The target was a UspA domain-containing protein from Methanobacterium.

Target sequence: MYEKILLPTDGSENAKRAAEQAFQIGSRSGAEILVLYVVETPRFSGIRSVNKAELKKELEQDVQRVFDEYSHMLTGIIDGGKCRKDVKLDLKFKEGSPADKILKTIDEENIDLVVMGTAGRHGVNRFLLGSVAENTMRSAPCPVLVIR

Starting nanobody, numbered sequentially along the chain: QVQLQESGGGTVQPGGSLKLSCSAAPELTINISEMGWFRQAPGQEREFVAGIRWRKGTTYYADSVKGRFTISRDNAMNAVYLQMNSVKAEDTAVYYCAAWVVSNPPDSMTLFLYWGQGTQVTVSS

Predicted structure:
Amino acid sequence: MYEKILLPTDGSENAKRAAEQAFQIGSRSGAEILVLYVVETPRFSGIRSVNKAELKKELEQDVQRVFDEYSHMLTGIIDGGKCRKDVKLDLKFKEGSPADKILKTIDEENIDLVVMGTAGRHGVNRFLLGSVAENTMRSAPCPVLVIR
Amino acid sequence: QVQLQESGGGTVQPGGSLKLSCSAAPELTINISEMGWFRQAPGQEREFVAGIRWRKGTTYYADSVKGRFTISRDNAMNAVYLQMNSVKAEDTAVYYCAAWVVSNPPDSMTLFLYWGQGTQVTVSS
Repeated sequence: MYEKILLPTDGSENAKRAAEQAFQIGSRSGAEILVLYVVETPRFSGIRSVNKAELKKELEQDVQRVFDEYSHMLTGIIDGGKCRKDVKLDLKFKEGSPADKILKTIDEENIDLVVMGTAGRHGVNRFLLGSVAENTMRSAPCPVLVIR
Repeated sequence: QVQLQESGGGTVQPGGSLKLSCSAAPELTINISEMGWFRQAPGQEREFVAGIRWRKGTTYYADSVKGRFTISRDNAMNAVYLQMNSVKAEDTAVYYCAAWVVSNPPDSMTLFLYWGQGTQVTVSS
């Protein structure tokens, strides 16, 4: 039985299928669910001056939207059915390389299952693994469930 | 320190009525997103009964209680109520108040499901 599930997400519609599966698994087992939102460090190099404060505010609003959406999904799953006593959802956001942050989080948070999608922000390719999923599967010290 | 307190449980005859109450501690109320009721009959898992979205007031119910049970809230008392009408033997269970609570520390956001201690409802002839 899993105790702590990592759900890496980029906030996309494609990531929602993985989120739903993670929430179904976590709700049945009573696991804590850690959603890891990794924002790759975008640069407007050479085009114009970047207002870092404005960009940070936009990213924080996007993170809040993802948390609200995933909270709504989890409460809908729990309120519509059977429930274990202990249910907790954490969302943490980090900036950097998704593959690096996922692997670091697995160690730091004692993750015993990763649930993630196969495609990134702009692709739905059920026959090809994304580089983040592939790197995670190769290097993770725990089971990885990939949702196509 | 989270405190959810249920009251109103007891014995009721089939077809009768009973009203359950649940209040939340004041320090919890600013972070509540939803409150509601679950129940657990002997030998079964805890199952959803009714819920109410705290800010919008939208209510929703399990199919097994629609038309018979009504959830309501009192914002001034930080309380929710479950009016149980036309009760059946199948409604016999421990009824748990539940609250979905949001916490927003600086680098994370957290959603918790908190439980009361439960109150017994027994439907018997």

All structures and binding outcomes described here were computed predictions, not measurements.

## Mutant 1: W100S

Checked in silico, W100S looked like a severe downgrade. In the parent, Trp100 of CDR3 lay against target Thr75, Ile78 and Val87 and donated a hydrogen bond to Asp79. The mutant could not be placed reliably on the target, probably because serine was too small to cover that largely nonpolar patch.

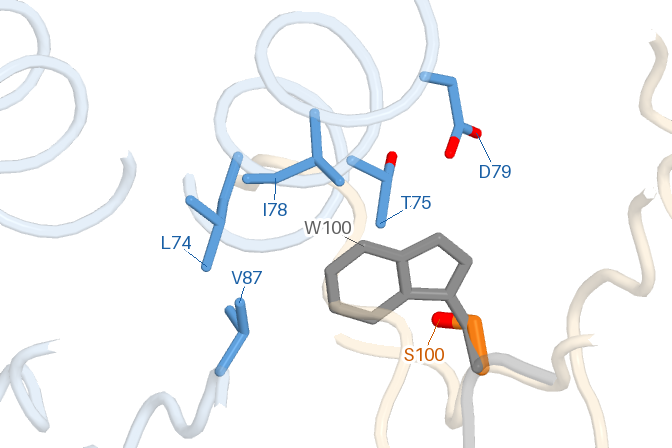
W100S laid onto the parent's pose, with the old side chain gray, the new one orange, and target Leu74, Thr75, Ile78, Asp79 and Val87 blue. Dashes in these pictures mark polar contacts in a single prediction; the text goes by what most predictions agree on, which may be fewer bonds.

## Mutant 2: E34K

Once E34K was introduced, the predicted interaction weakened sharply. Glu34 of CDR1 had sat near the like charge of target Asp79. Lysine could in principle have turned repulsion into attraction, but no convincing complex emerged, and the parent's contacts did not explain why.

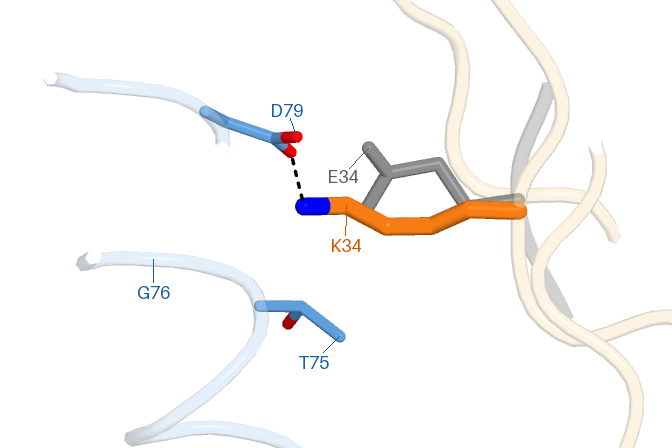
E34K beside target Thr75, Gly76 and Asp79.

## Mutant 3: D107S/L113F

The computed effect of D107S/L113F on binding was positive, and this mutant became the parent. In CDR3, Leu113 had only grazed the target, whereas the larger Phe113 rested on target Ile78, a suitable hydrophobic partner. Ser107 gave up the marginal contacts of Asp107. In CDR1, Ser33 gained hydrogen bonds to target Asp68 and Ser71, and Glu34 exchanged its proximity to target Asp79 for a hydrogen bond to His72.

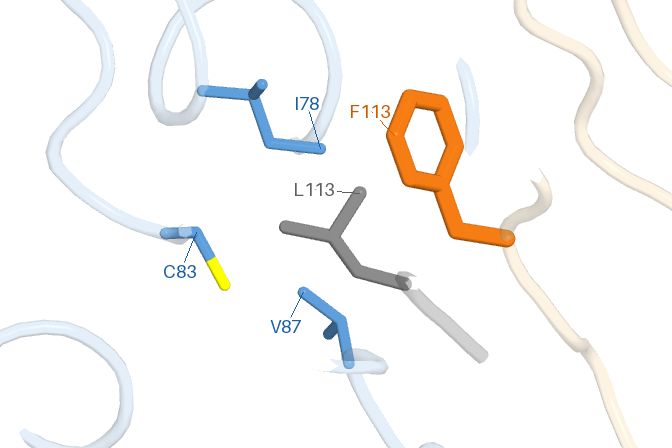
L113F with target Ile78, Cys83 and Val87.

## Mutant 4: F113L

Modelled alone, the reversion F113L appeared to be a major setback. It removed the ring that had met target Ile78 and left no dependable binding mode. Since the binder retained Ser107, the preceding gain seemed to require Phe113.

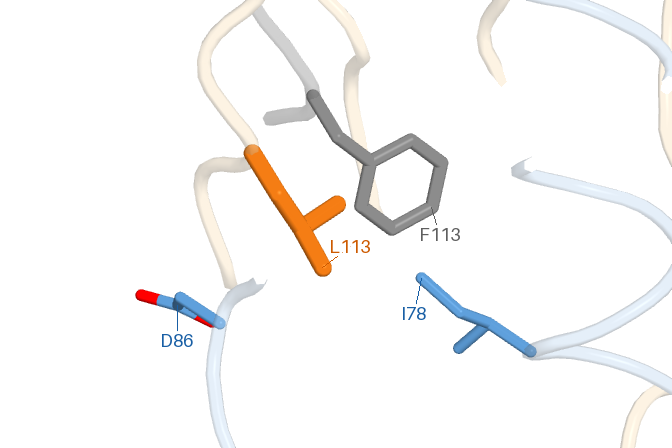
F113L near target Ile78 and Asp86.

## Mutant 5: M109I/F113L

With M109I/F113L in place, predicted binding fell steeply. Met109 of CDR3 had lain against target helix residues Val63 and Phe67, and Phe113 against target Ile78. The mutant's placement was uncertain, and because F113L alone had done similar damage, the role of Ile109 could not be judged.

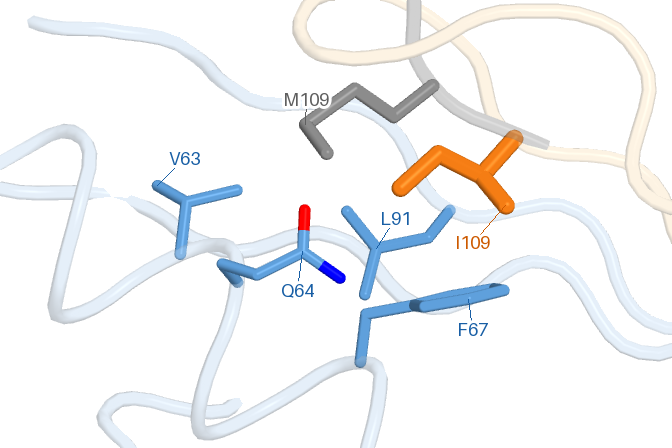
M109I among target Val63, Gln64, Phe67 and Leu91.

## Mutant 6: M109I

On its own, M109I had a strongly negative predicted effect. Besides touching the helix, Met109 had formed a backbone hydrogen bond with target Leu91, but the mutant yielded no trustworthy complex. Isoleucine branches close to the backbone and is less adaptable than methionine, which may have mattered in this parent's loop.

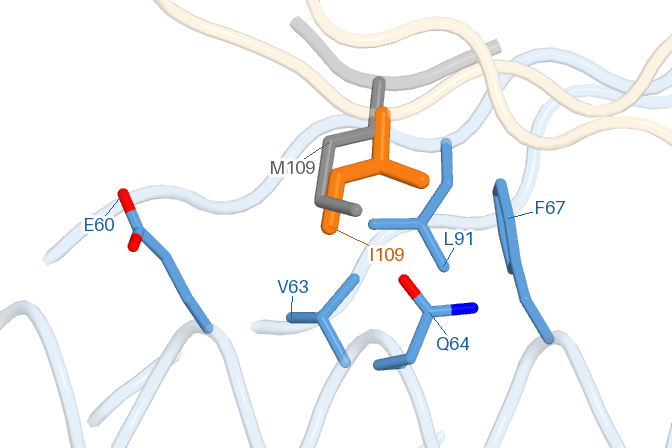
M109I laid onto the parent's pose, with target Glu60, Val63, Gln64, Phe67 and Leu91.

## Mutant 7: S107G/F113L

In silico, S107G/F113L looked like a downgrade. Gly107 brushed target residues Leu91 to Phe93, where serine had made no lasting contact. Leu113 met target Val87 through both side chain and backbone but no longer packed against Ile78, and the hydrogen bonds from binder Ser33 and Glu34 disappeared. The complex was nevertheless defined, unlike that of F113L alone, suggesting that glycine helped the loop settle.

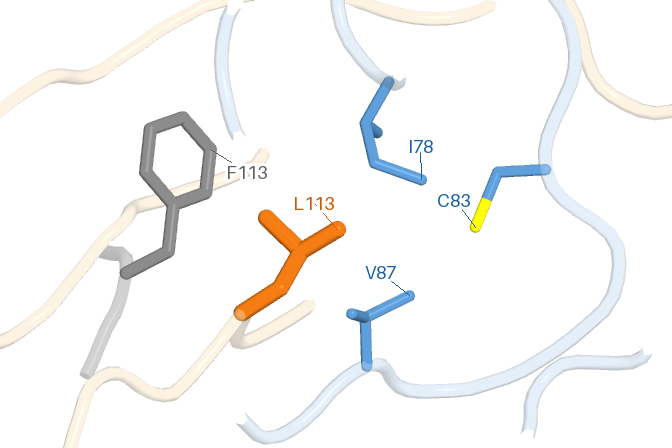
F113L beside target Ile78, Cys83 and Val87.

## Mutant 8: R55N/L111Y

Once R55N/L111Y was made, the modelled interaction became much weaker. Arg55 of CDR2 had touched target Gln64 and formed a salt bridge with Asp68, while Leu111 of CDR3 had nestled among target Phe67, Ser71 and Leu89. No reliable arrangement remained. Loss of the charge, crowding by tyrosine, or both could have been responsible.

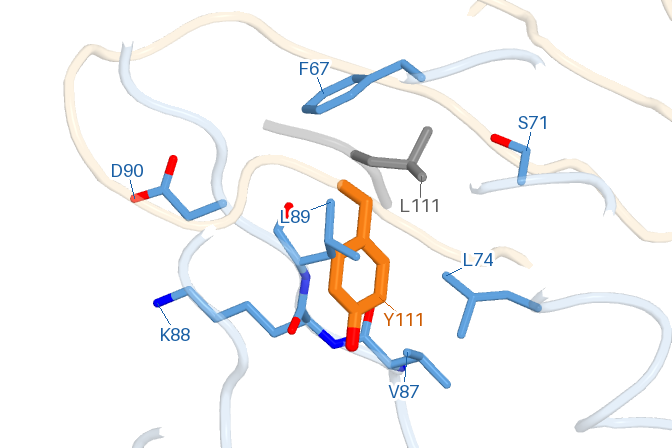
L111Y laid onto the parent's pose, with target residues including Phe67, Ser71, Leu74 and Leu89.

## Mutant 9: F112Y

The effect of F112Y on predicted binding was strongly negative. Phe112 of CDR3 had no persistent target contact in this parent, yet adding a hydroxyl left the binder without a well-defined position. The contacts offered no explanation.

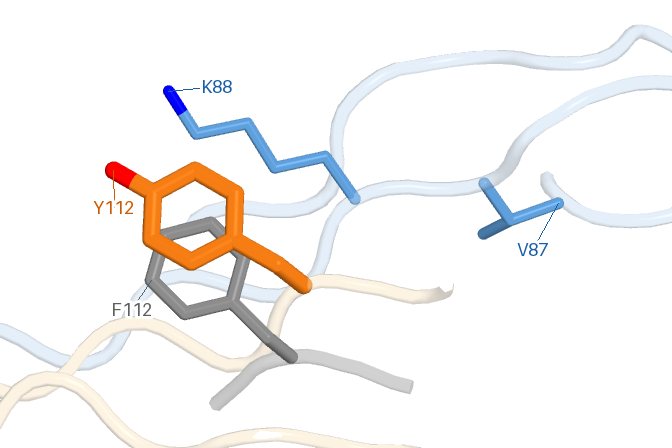
F112Y near target Val87 and Lys88.

## Mutant 10: E34K/S107G

Tested computationally, E34K/S107G looked like an upgrade, and it became the parent. Glu34 had hydrogen-bonded to target His72, whereas Lys34 only skimmed target Thr75. Gly107 again came lightly against the target strand. Binder Ser33 lost its hydrogen bonds, but Trp100 gained packing against target Thr75, as did framework Phe38 against target Asp79. Given the earlier result for E34K, a more flexible CDR3 may have allowed a different seating, although neither mutation was tested alone in this background.

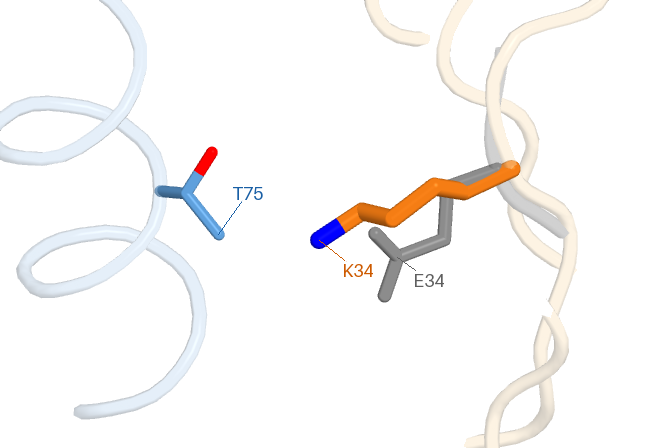
E34K near target Thr75, with the previous binder laid onto the new pose.

## Mutant 11: F112D

After F112D was introduced, the predicted interaction weakened greatly. In the new parent, Phe112 lay against target Lys88, whose long aliphatic stem can support a ring. Asp112 hardly reached that lysine despite its complementary charge, so nonpolar surface appeared to matter more here. New salt bridges from binder Lys34 and Glu47 to target Asp79 and Lys82, respectively, did not compensate.

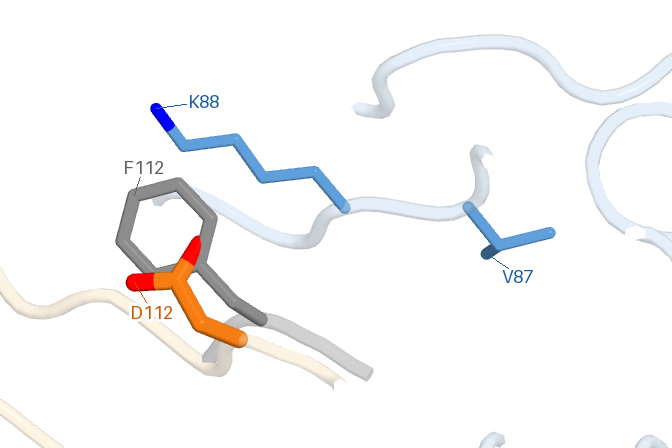
F112D beside target Val87 and Lys88.

## Mutant 12: M109I

This time the computed effect of M109I was positive, and the mutation was carried forward. Like methionine, Ile109 touched target Val63, Gln64 and Phe67 and kept the backbone bond to Leu91. Neighbouring Ser108 traded a hydrogen bond to target Leu91 for packing against Lys92. These small shifts did not explain the reversal from mutant 6, but the parent now carried Lys34 and Gly107, and the nearby glycine may have let the loop accommodate a branched residue.

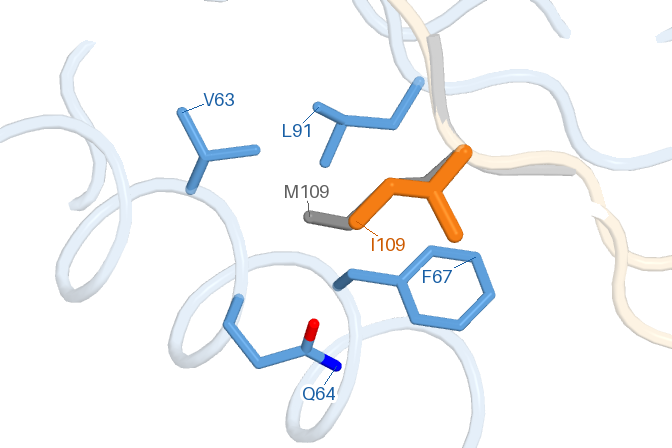
M109I with target Val63, Gln64, Phe67 and Leu91.

## Mutant 13: N31R/F113L

In the model, N31R/F113L appeared to be a large step backward. Neither asparagine nor arginine at CDR1 position 31 engaged the target steadily. Leu113 kept the partners of Phe113, target Ile78 and Val87, but binder Ile109 and Tyr114 lost their packing against target Val63 and Asp86, respectively. The smaller side chain may have altered how the whole loop sat.

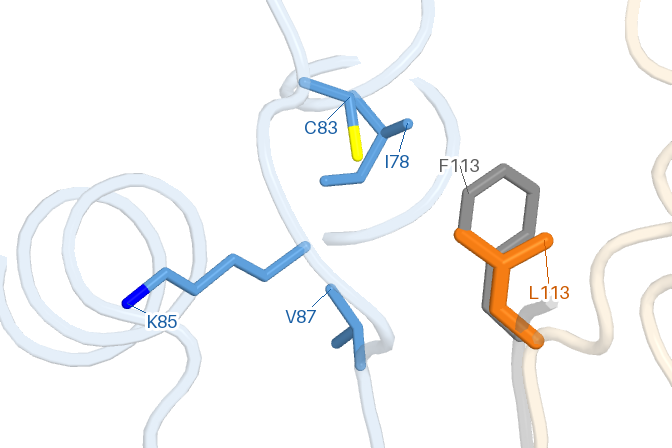
F113L among target Ile78, Cys83, Lys85 and Val87.

## Mutant 14: T59A/P105G

Once T59A/P105G was introduced, predicted binding dropped sharply. Neither position 59 in CDR2 nor position 105 in CDR3 held a stable target contact before or after, so contacts did not account for the loss. Replacing a strand-favoring threonine or a rigid proline may have loosened the binder's own structure.

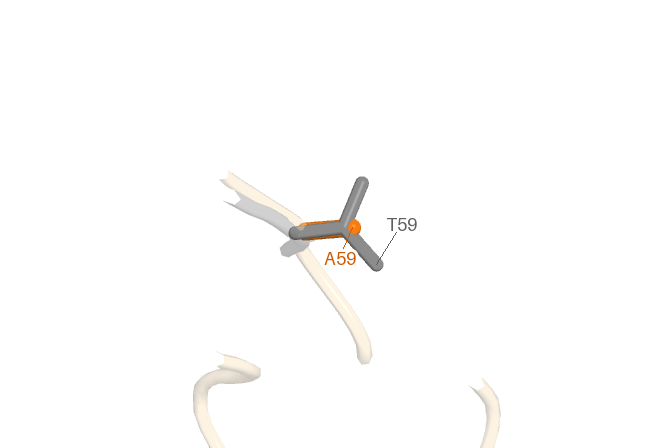
T59A, with no target residue close enough to be drawn.

## Mutant 15: W100L/F113L

The modelled effect of W100L/F113L was heavily negative. Trp100 had both packed against and hydrogen-bonded to target Thr75. Leu100, smaller and lacking a side-chain donor, made only glancing contact, while Leu113 still met target Ile78 and Val87. Loss of either ring could have contributed.

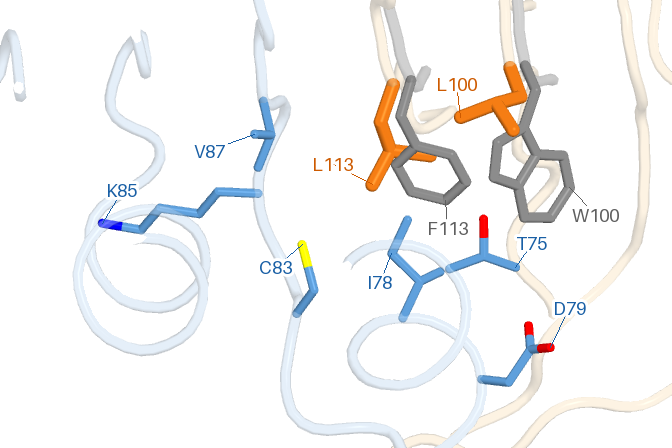
W100L/F113L with target Thr75, Ile78, Asp79, Cys83, Lys85 and Val87.

## Mutant 16: F112Y/F113L

Checked in silico, F112Y/F113L looked like a much poorer binder. Tyr112 preserved the contact with target Lys88, but Leu113 held target Val87 without packing against Ile78. A salt bridge from binder Lys34 to target Asp79 again brought no rescue. Each mutation had been harmful alone in an earlier parent, so both may have played a part.

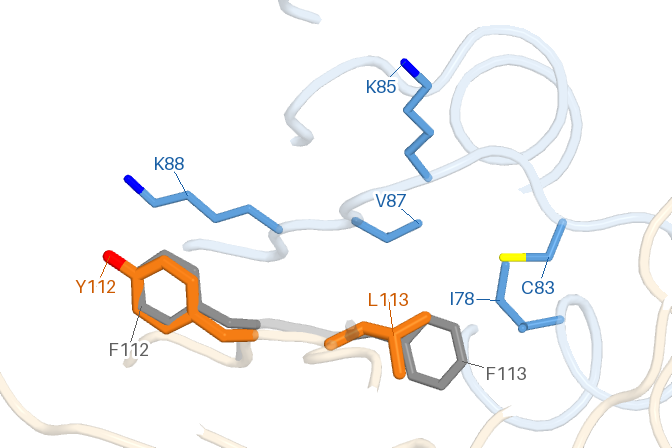
F112Y/F113L with target Ile78, Cys83, Lys85, Val87 and Lys88.

## What the predictions favored

The best design was mutant 12, which carried E34K/D107G/M109I/L113F relative to the start. Its interface was modelled with confidence, and it was predicted to bind far better than the starting nanobody.

Final sequence: QVQLQESGGGTVQPGGSLKLSCSAAPELTINISKMGWFRQAPGQEREFVAGIRWRKGTTYYADSVKGRFTISRDNAMNAVYLQMNSVKAEDTAVYYCAAWVVSNPPGSITLFFYWGQGTQVTVSS

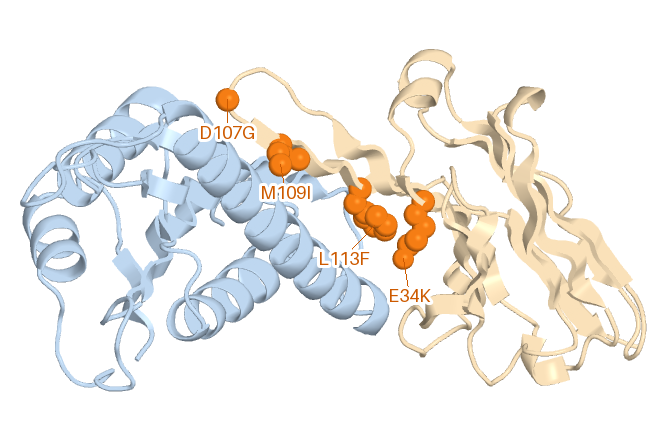
The final complex, with the target pale blue, the binder pale orange and the side chains that differ from the start as orange spheres.

The predictions favored a CDR3 that paired with the edge of the target's strand while laying nonpolar side chains against the adjacent helix. Binder Gly107, Ile109, Leu111 and Phe113 made backbone hydrogen bonds to target Phe93, Leu91, Leu89 and Val87, respectively. Binder Val102, Ile109 and Leu111 gathered around target Phe67, while binder Phe38, Phe113 and Trp115 covered target Ile78.

The clearest side-chain preferences in the binder were tryptophan at 100, to pack against and hydrogen-bond to target Thr75, and phenylalanine at 112 and 113, against target Lys88 and Ile78. Lys34 and Gly107 were favored as a pair, and isoleucine at 109 only once that pair was present.

The models disfavored shrinking those aromatic residues or adding a hydroxyl or negative charge at 112. On the weaker evidence of double mutants, they also favored keeping binder Arg55, Thr59, Pro105 and Leu111. New salt bridges did not make up for lost packing in predicted binding.